A lysine on one of the target's helices lay at the heart of the binding site, with acidic residues nearby and a stretch of leucine and isoleucine side chains alongside. The target was the DUF1016 N-terminal domain-containing protein of Plebeiobacterium sediminum, and the binder was a 115-residue nanobody, numbered sequentially rather than by an antibody scheme. All structures and effects on binding were computed, not measured.

Target sequence: MKRTQIKAVLSANKEVILLYWEIGKELYEKQENEGWGNSVVDSLEKDLIAEFPDLKGFSRRNLFYMKGFYSFYQSDFEKVQQLVAQIPWGHNILIYSKSNSIDEALFYLSETIENNWSRSILDM

Starting nanobody: QVQLQESGGGLVQAGGSLRLSCAVSGIIVSKNIMYWYRQAPGKQRELVAIILRKGITLYADSAKGRFTISRDNTKNTVYLQMDNLKPEDTAVYYCNALYGNRDYWGQGTQVTVSS

Computed backbone of the complex, before any changes:
């Protein structure tokens, strides 16, 4: 029952996580390929707010999290895509931020899904 | 050393069933995330199914309702039960694990589904 309830809440989350992955990819590639540094995030924030003024989640801070999300997983995203889509964005931020390797991230992802870990448990 | 060896592939008529096996050595299947992937000719490799350490299973949309990943911890073996097979399921099926930050793949087993 609680697993089913969690799946229902998290099913709406998938599209958000995949969108944030794509935004993070764009930010990362512009920074690495064009040498724009942190100004890429400011430029994209401005463009996203202008293009999509009704959408939430495009703050400067959150755009940096999206870039970090992509930067951490990159080609390993194939291994984690189905897992990261099962948990909220805040959990995903904590996991990639505290992990030093894909093995460690997979451990936290798996444990979060299977044990229904809160953010405070993850942060420990 | 980690080794993965798939078996159980073959030719089957549409609507039929096959059970794939993946014999694993060098890692314990119940302590690792185990994956099934497949690759059809001329296509990119795609995820089929995942079994997590405590047994929660996740499936790609193409596999949901027809395929079941499972394991036998005493034999250190992972299975993929494939039911109601369709010609588009024709592919080489690979067992996979990421361990010690390295990807380990079996050699694959061919599944061919005829119409």
């Amino acid at each position: 029952m609680k697993r089913t309830q969690i799946k229902a809440v998290l099913s709406a989350n998938k599209e958000v996580i995949l969108l944030y992955w794509e935004i993070g990819k764009e930010l990362y590639e512009k920074q690495e390929n064009e040498g724009w540094g942190n100004s890429v995030v400011d430029s994209l924030e401005k463009d996203l707010i202008a293009e999509f003024p009704d959408l939430k989640g495009f703050s400067r801070r959150n755009l940096f999290y999206m870039k970090g999300f992509y930067s951490f997983y990159q080609s390993d995203f194939e291994k984690v895509q189905q897992l990261v889509a099962q948990i909220p964005w805040g959990h995903n931020i904590l996991i990639y931020s505290k992990s030093n390797s894909i093995d460690e991230a997979l451990f936290y992802l798996s444990e979060t899904i299977e044990n229904n870990w809160s953010r405070s448990i993850l942060d420990m | 050393q980690v080794q993965l060896q798939e078996s159980g592939g073959g030719l089957v008529q549409a609507g039929g069933s096959l059970r794939l096996s993946c014999a694993v050595s060098g890692i314990i299947v119940s302590k690792n995330i185990m994956y099934w992937y497949r690759q059809a000719p001329g296509k990119q490799r795609e995820l089929v199914a995942i079994i997590l350490r405590k047994g929660i299973t996740l499936y790609a949309d193409s596999a949901k309702g027809r395929f079941t990943i499972s394991r036998d911890n005493t034999k250190n073996t992972v299975y993929l039960q494939m039911d109601n097979l369709k010609p588009e399921d024709t592919a080489v099926y690979y067992c996979n694990a990421l361990y010690g930050n390295r990807d380990y793949w079996g050699q694959g087993t061919q599944v061919t589904v005829s119409s």

In the starting model, that lysine, Lys79, was met by the binder's Tyr35, Asn96 and Asp103. CDR2 lay against the target's Glu114, CDR3 reached its Ile102 and Leu106, and the framework touched its Glu78 and Gln82. Each mutant was built on and compared with the baseline, the best design up to that point.

Following L98Y, the complex showed improved predicted binding. In CDR3, Leu98 had packed against the target's Ile102 and Leu106. Tyrosine kept that packing and also reached the target's Lys79 and Asp103, although the binder's Asn101 lost contact with Ile102. The larger ring probably covered more of this partly greasy, partly charged surface. The mutant became the baseline.

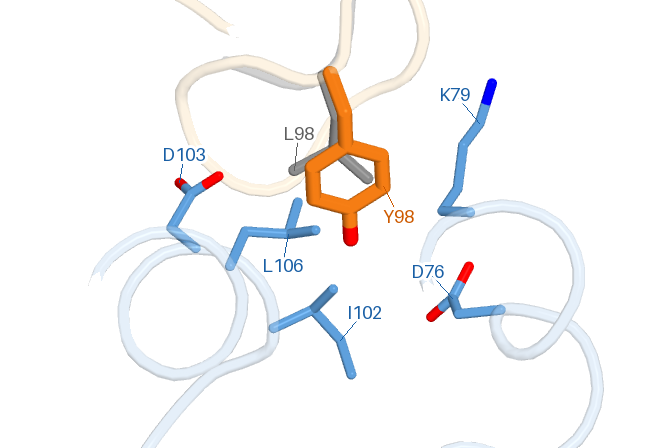
L98Y beside target residues Asp76, Lys79, Ile102, Asp103 and Leu106, with the old side chain gray, the new one orange and the target blue. Here and below, any dashes link polar atoms that lie close in one sampled model; the text counts only contacts that most of the models share.

The predicted affinity of the R53P mutant, set against the baseline, came out ahead. Arg53 in CDR2 had packed on the target's Phe107 and formed a salt bridge with Glu111, whereas proline only grazed Ser110 and Glu114. Framework Tyr37 gained a hydrogen bond to the target's Glu78 backbone, but the binder's Leu52 and Leu58 lost some packing. These contacts did not readily explain the gain, though proline may have stiffened the loop in a useful shape. R53P was retained.

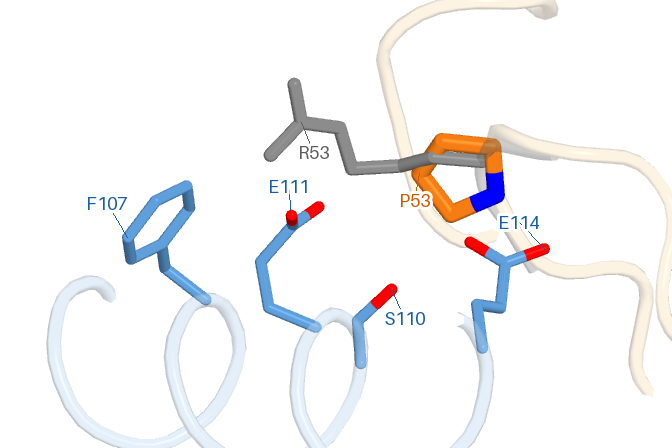
R53P with target residues Phe107, Ser110, Glu111 and Glu114.

There was reason to expect that I56T/N96T made binding stronger. Ile56 in CDR2 had packed on the target's Ile113 and Glu114. Threonine gave up Ile113 but kept the packing and backbone hydrogen bond to Glu114, adding a side-chain bond that suited the acidic partner. In CDR3, Thr96 hydrogen-bonded to the target's Lys79 as asparagine had. Neither mutation could be credited alone, and both entered the baseline.

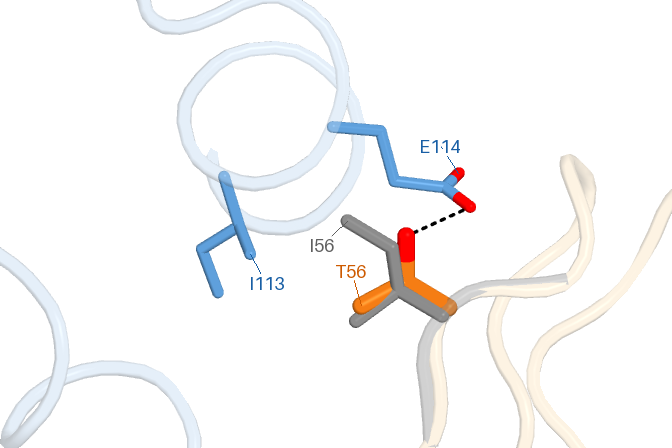
I56T with target residues Ile113 and Glu114.

The modelled interaction of the L52V/Y98M mutant lost strength against the baseline. In CDR2, the shorter valine kept Leu52's contacts with the target's Ser110 and Glu114 but missed Ile113. Methionine still packed on the target's Ile102 and Leu106, but lost its Asp103 and could not supply the hydrogen bond that Tyr98 by then made to Asp76. Either loss could have mattered, and the pair was dropped.

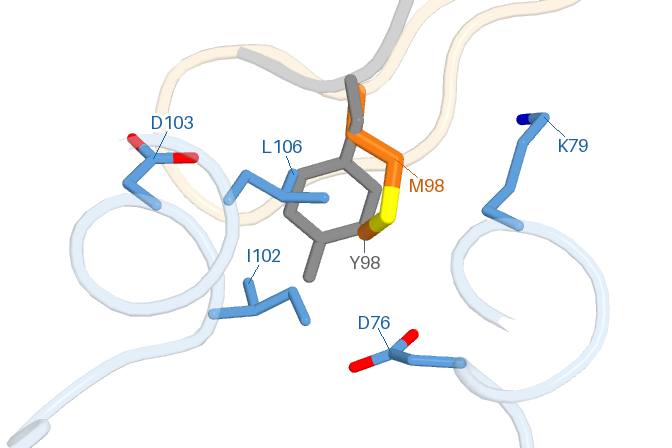
Y98M with target residues Asp76, Lys79, Ile102, Asp103 and Leu106.

With Y35H, the binder's predicted hold on the target loosened sharply. Tyr35 in CDR1 had packed against the target's Lys79 and hydrogen-bonded to its backbone. The mutant could not be placed reliably, so its contacts were unknown, but the shorter histidine may have been unable to do both jobs. Tyrosine stayed.

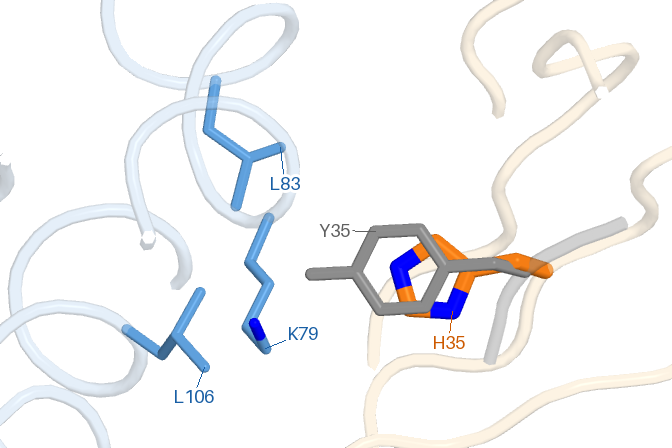
Y35H with target residues Lys79, Leu83 and Leu106.

Following I50K, the complex showed severely impaired predicted binding. Ile50 in CDR2 had packed against the target's Gln82, and with lysine no trustworthy arrangement emerged. Burying a charge next to the target's Leu83 was a plausible cost. The mutation was discarded.

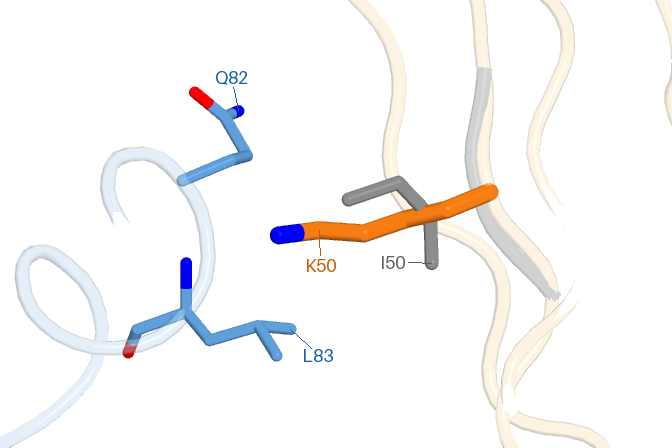
I50K laid onto the earlier design's pose, with target residues Gln82 and Leu83.

The computed affinity of the Y35R mutant came out behind the baseline. Arginine preserved the hydrogen bond to the target's Lys79 backbone but not tyrosine's packing, and the binder's Tyr37 and Arg45 lost contacts with Lys79 and Glu78, respectively. The hydrogen bond alone thus appeared insufficient, and a positive charge beside a lysine may have added to the penalty. The baseline stood.

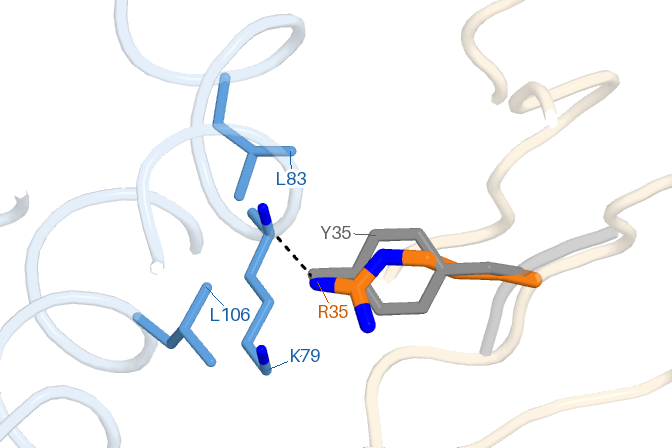
Y35R with target residues Lys79, Leu83 and Leu106.

There was reason to expect that D103Y made binding much weaker. The binder's Asp103, in CDR3, had formed a salt bridge with the target's Lys79, despite lying near the like-charged Glu78. Tyrosine kept only the packing on Lys79, and the binder's Tyr35 ceased to pack there. The charge pair was apparently worth more than relief from the repulsion, and aspartate was kept.

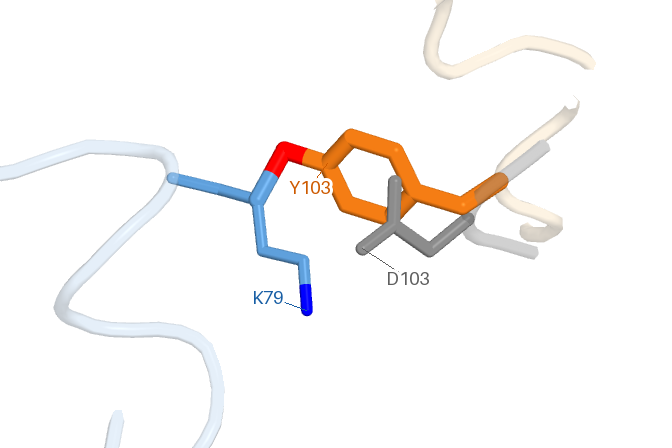
D103Y in the binder, with target residue Lys79.

The predicted interaction of the G100R mutant roughly kept the strength of the baseline. Like glycine, arginine at this CDR3 position used its backbone to hydrogen-bond to the target's Asp103, and its side chain formed no salt bridge. The binder's Tyr98 lost its bond to the target's Asp76 at little apparent cost. G100R was not adopted.

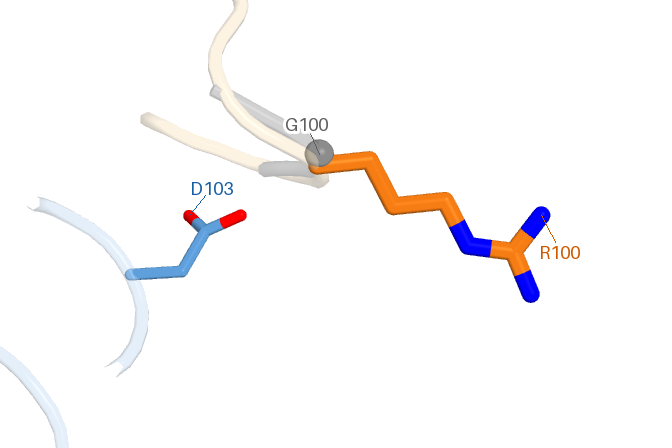
G100R with the target's Asp103.

With L52Y, the modelled hold on the target loosened. Tyrosine retained leucine's packing on the target's Ser110, Ile113 and Glu114 and added Leu83, but the binder's Ile50 lost touch with the target's Gln82. The ring may have been too bulky to fit without displacing its neighbor. Leucine remained.

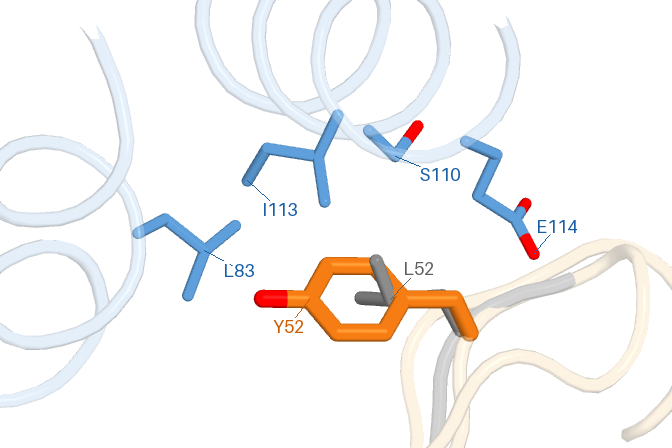
L52Y with target residues Leu83, Ser110, Ile113 and Glu114.

Following D103W, predicted binding was greatly impaired. No dependable model of the complex was obtained, but tryptophan, like tyrosine, could not replace the binder aspartate's salt bridge to the target's Lys79. Lost charge and added bulk were both possible causes, and the mutant was set aside.

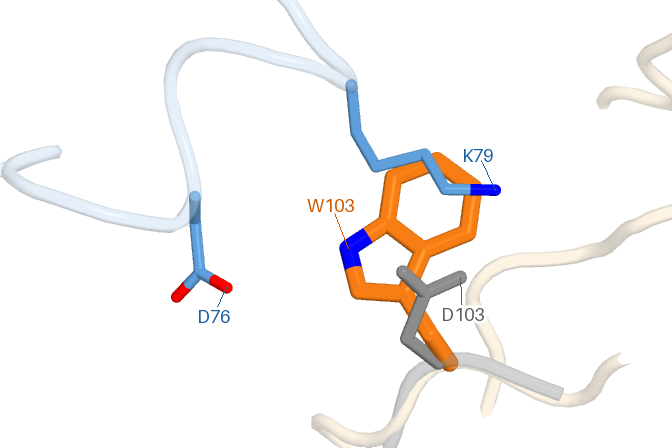
D103W in the binder, laid onto the earlier design's pose, with target residues Asp76 and Lys79.

The predicted affinity of the L52R/Y59L mutant came out far behind the baseline. Leu52 had packed against the target's Ile113 and its neighbors, while Tyr59, also in CDR2, had hydrogen-bonded through its backbone to the target's Gln82. The mutant's position on the target was uncertain. Arginine may have been too long and polar for leucine's place, but Y59L could also have disturbed the loop. Neither was kept.

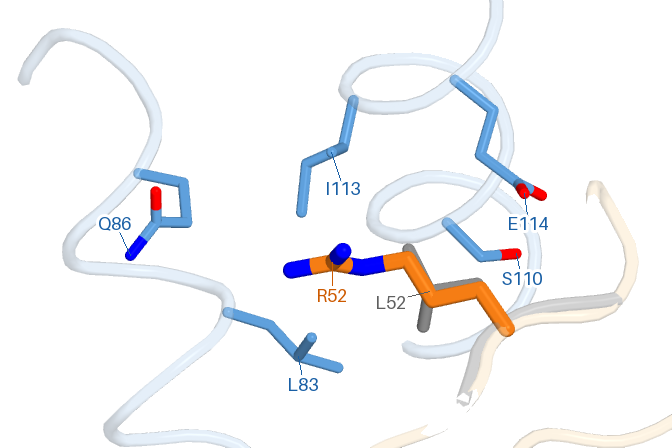
L52R laid onto the earlier design's pose, with target residues Leu83, Gln86, Ser110, Ile113 and Glu114.

There was reason to expect that I50L made binding neither stronger nor weaker. Leucine exchanged isoleucine's packing on the target's Gln82 for packing on Leu83. Together with I50K, this suggested that nonpolar character mattered more here than exact branching. The baseline kept isoleucine.

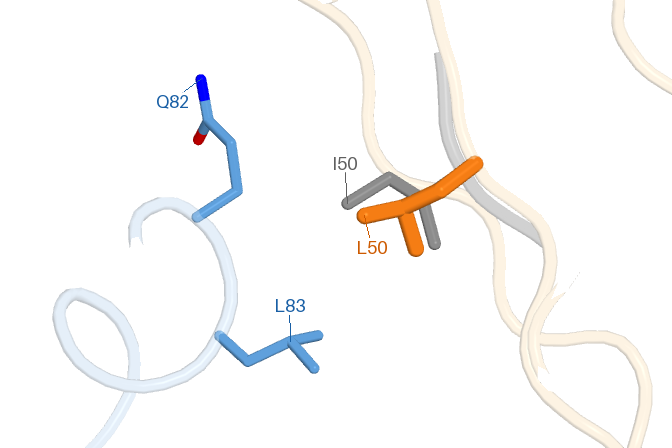
I50L with target residues Gln82 and Leu83.

The computed interaction of the Y35P/L58W mutant lost much of the baseline's strength. Proline had no lasting contact with the target in place of tyrosine's grip on Lys79, and the binder's Tyr37 came away from Glu78 and Lys79. In CDR2, tryptophan kept Leu58's packing on the target's Gln82 but lost Gln86. The earlier results at position 35 made proline a likely contributor, though the mutations were not separated. Both were discarded.

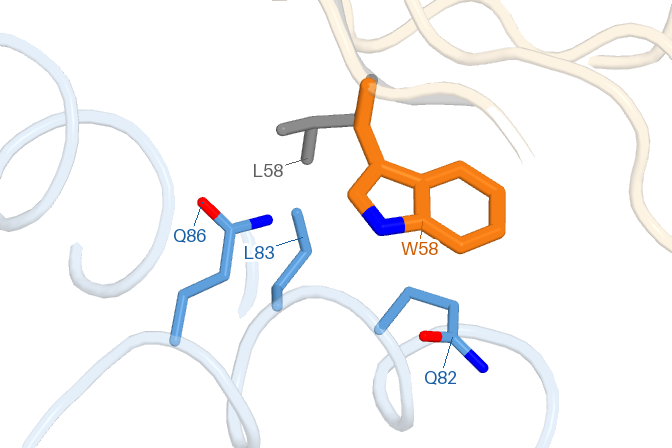
L58W with target residues Gln82, Leu83 and Gln86.

With K54R, the predicted hold on the target was essentially unchanged. Arginine kept this CDR2 position's backbone bond and packing with the target's Glu114, and traded lysine's hydrogen bond to Asn115 for a salt bridge with Glu111. The exchange appeared to be even, and lysine stayed.

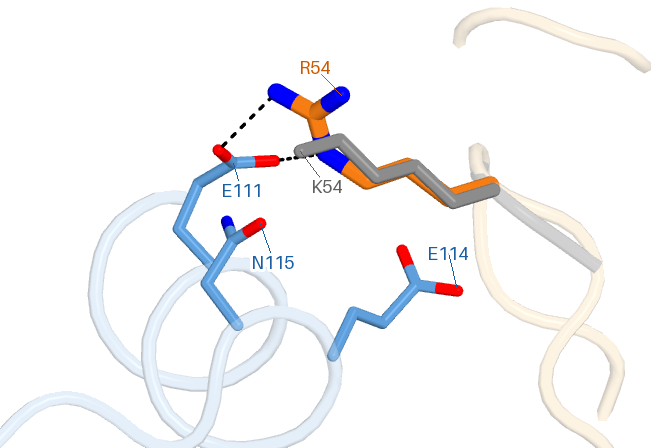
K54R with target residues Glu111, Glu114 and Asn115.

Following N101D, the complex showed about the same predicted binding. In CDR3, aspartate kept asparagine's backbone bond to the target's Asp103 and added hydrogen bonds to the backbone of the target's Ile102 and Asp103. It also brought a negative charge close to that aspartate, which may have cancelled the benefit. It was not carried forward.

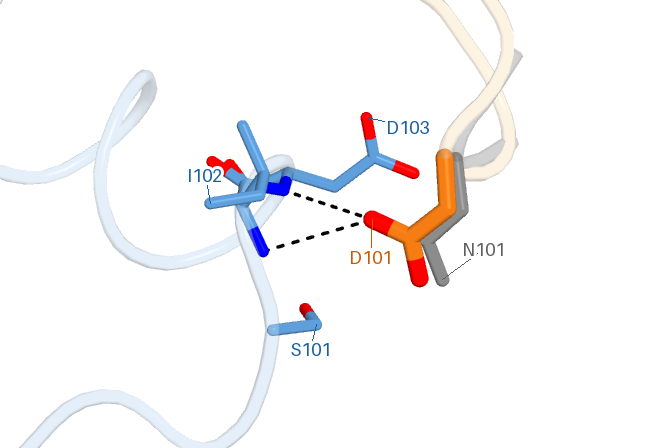
N101D with target residues Ser101, Ile102 and Asp103.

The best design overall was R53P/I56T/N96T/L98Y. Its interface was modelled with confidence, and its predicted binding was far better than that of the starting nanobody.

Final sequence: QVQLQESGGGLVQAGGSLRLSCAVSGIIVSKNIMYWYRQAPGKQRELVAIILPKGTTLYADSAKGRFTISRDNTKNTVYLQMDNLKPEDTAVYYCTAYYGNRDYWGQGTQVTVSS

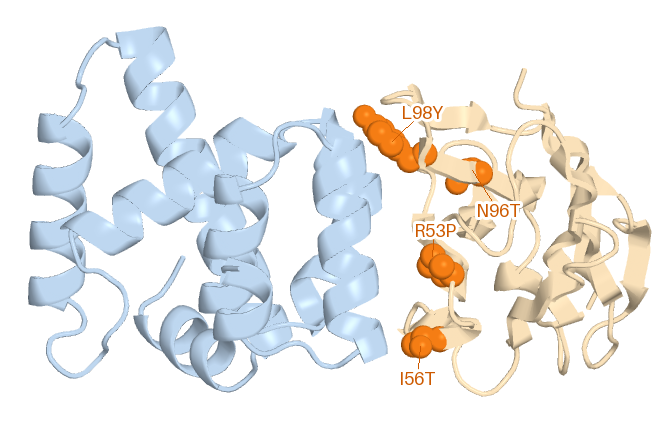
The whole final complex, with the target pale blue, the binder pale orange and the side chains that differ from the start as orange spheres.

The predictions favored a binder built around the target's Lys79, with tyrosine at binder position 35 for packing and a backbone hydrogen bond, and aspartate at 103 for the salt bridge. They also favored tyrosine at 98 over the target's Ile102 and Leu106, proline at 53, and threonines at 56 and 96 as a pair, bonding to the target's Glu114 and Lys79. Medium-sized aliphatic side chains suited the remaining packing: isoleucine or leucine at 50 and leucine at 52. Binder positions 54, 100 and 101, which bonded through their backbones, each tolerated the substitution tried without gaining from it. The changes to avoid were replacing Tyr35 or placing an aromatic residue at 103, a lysine at 50 or a bulky ring at 52.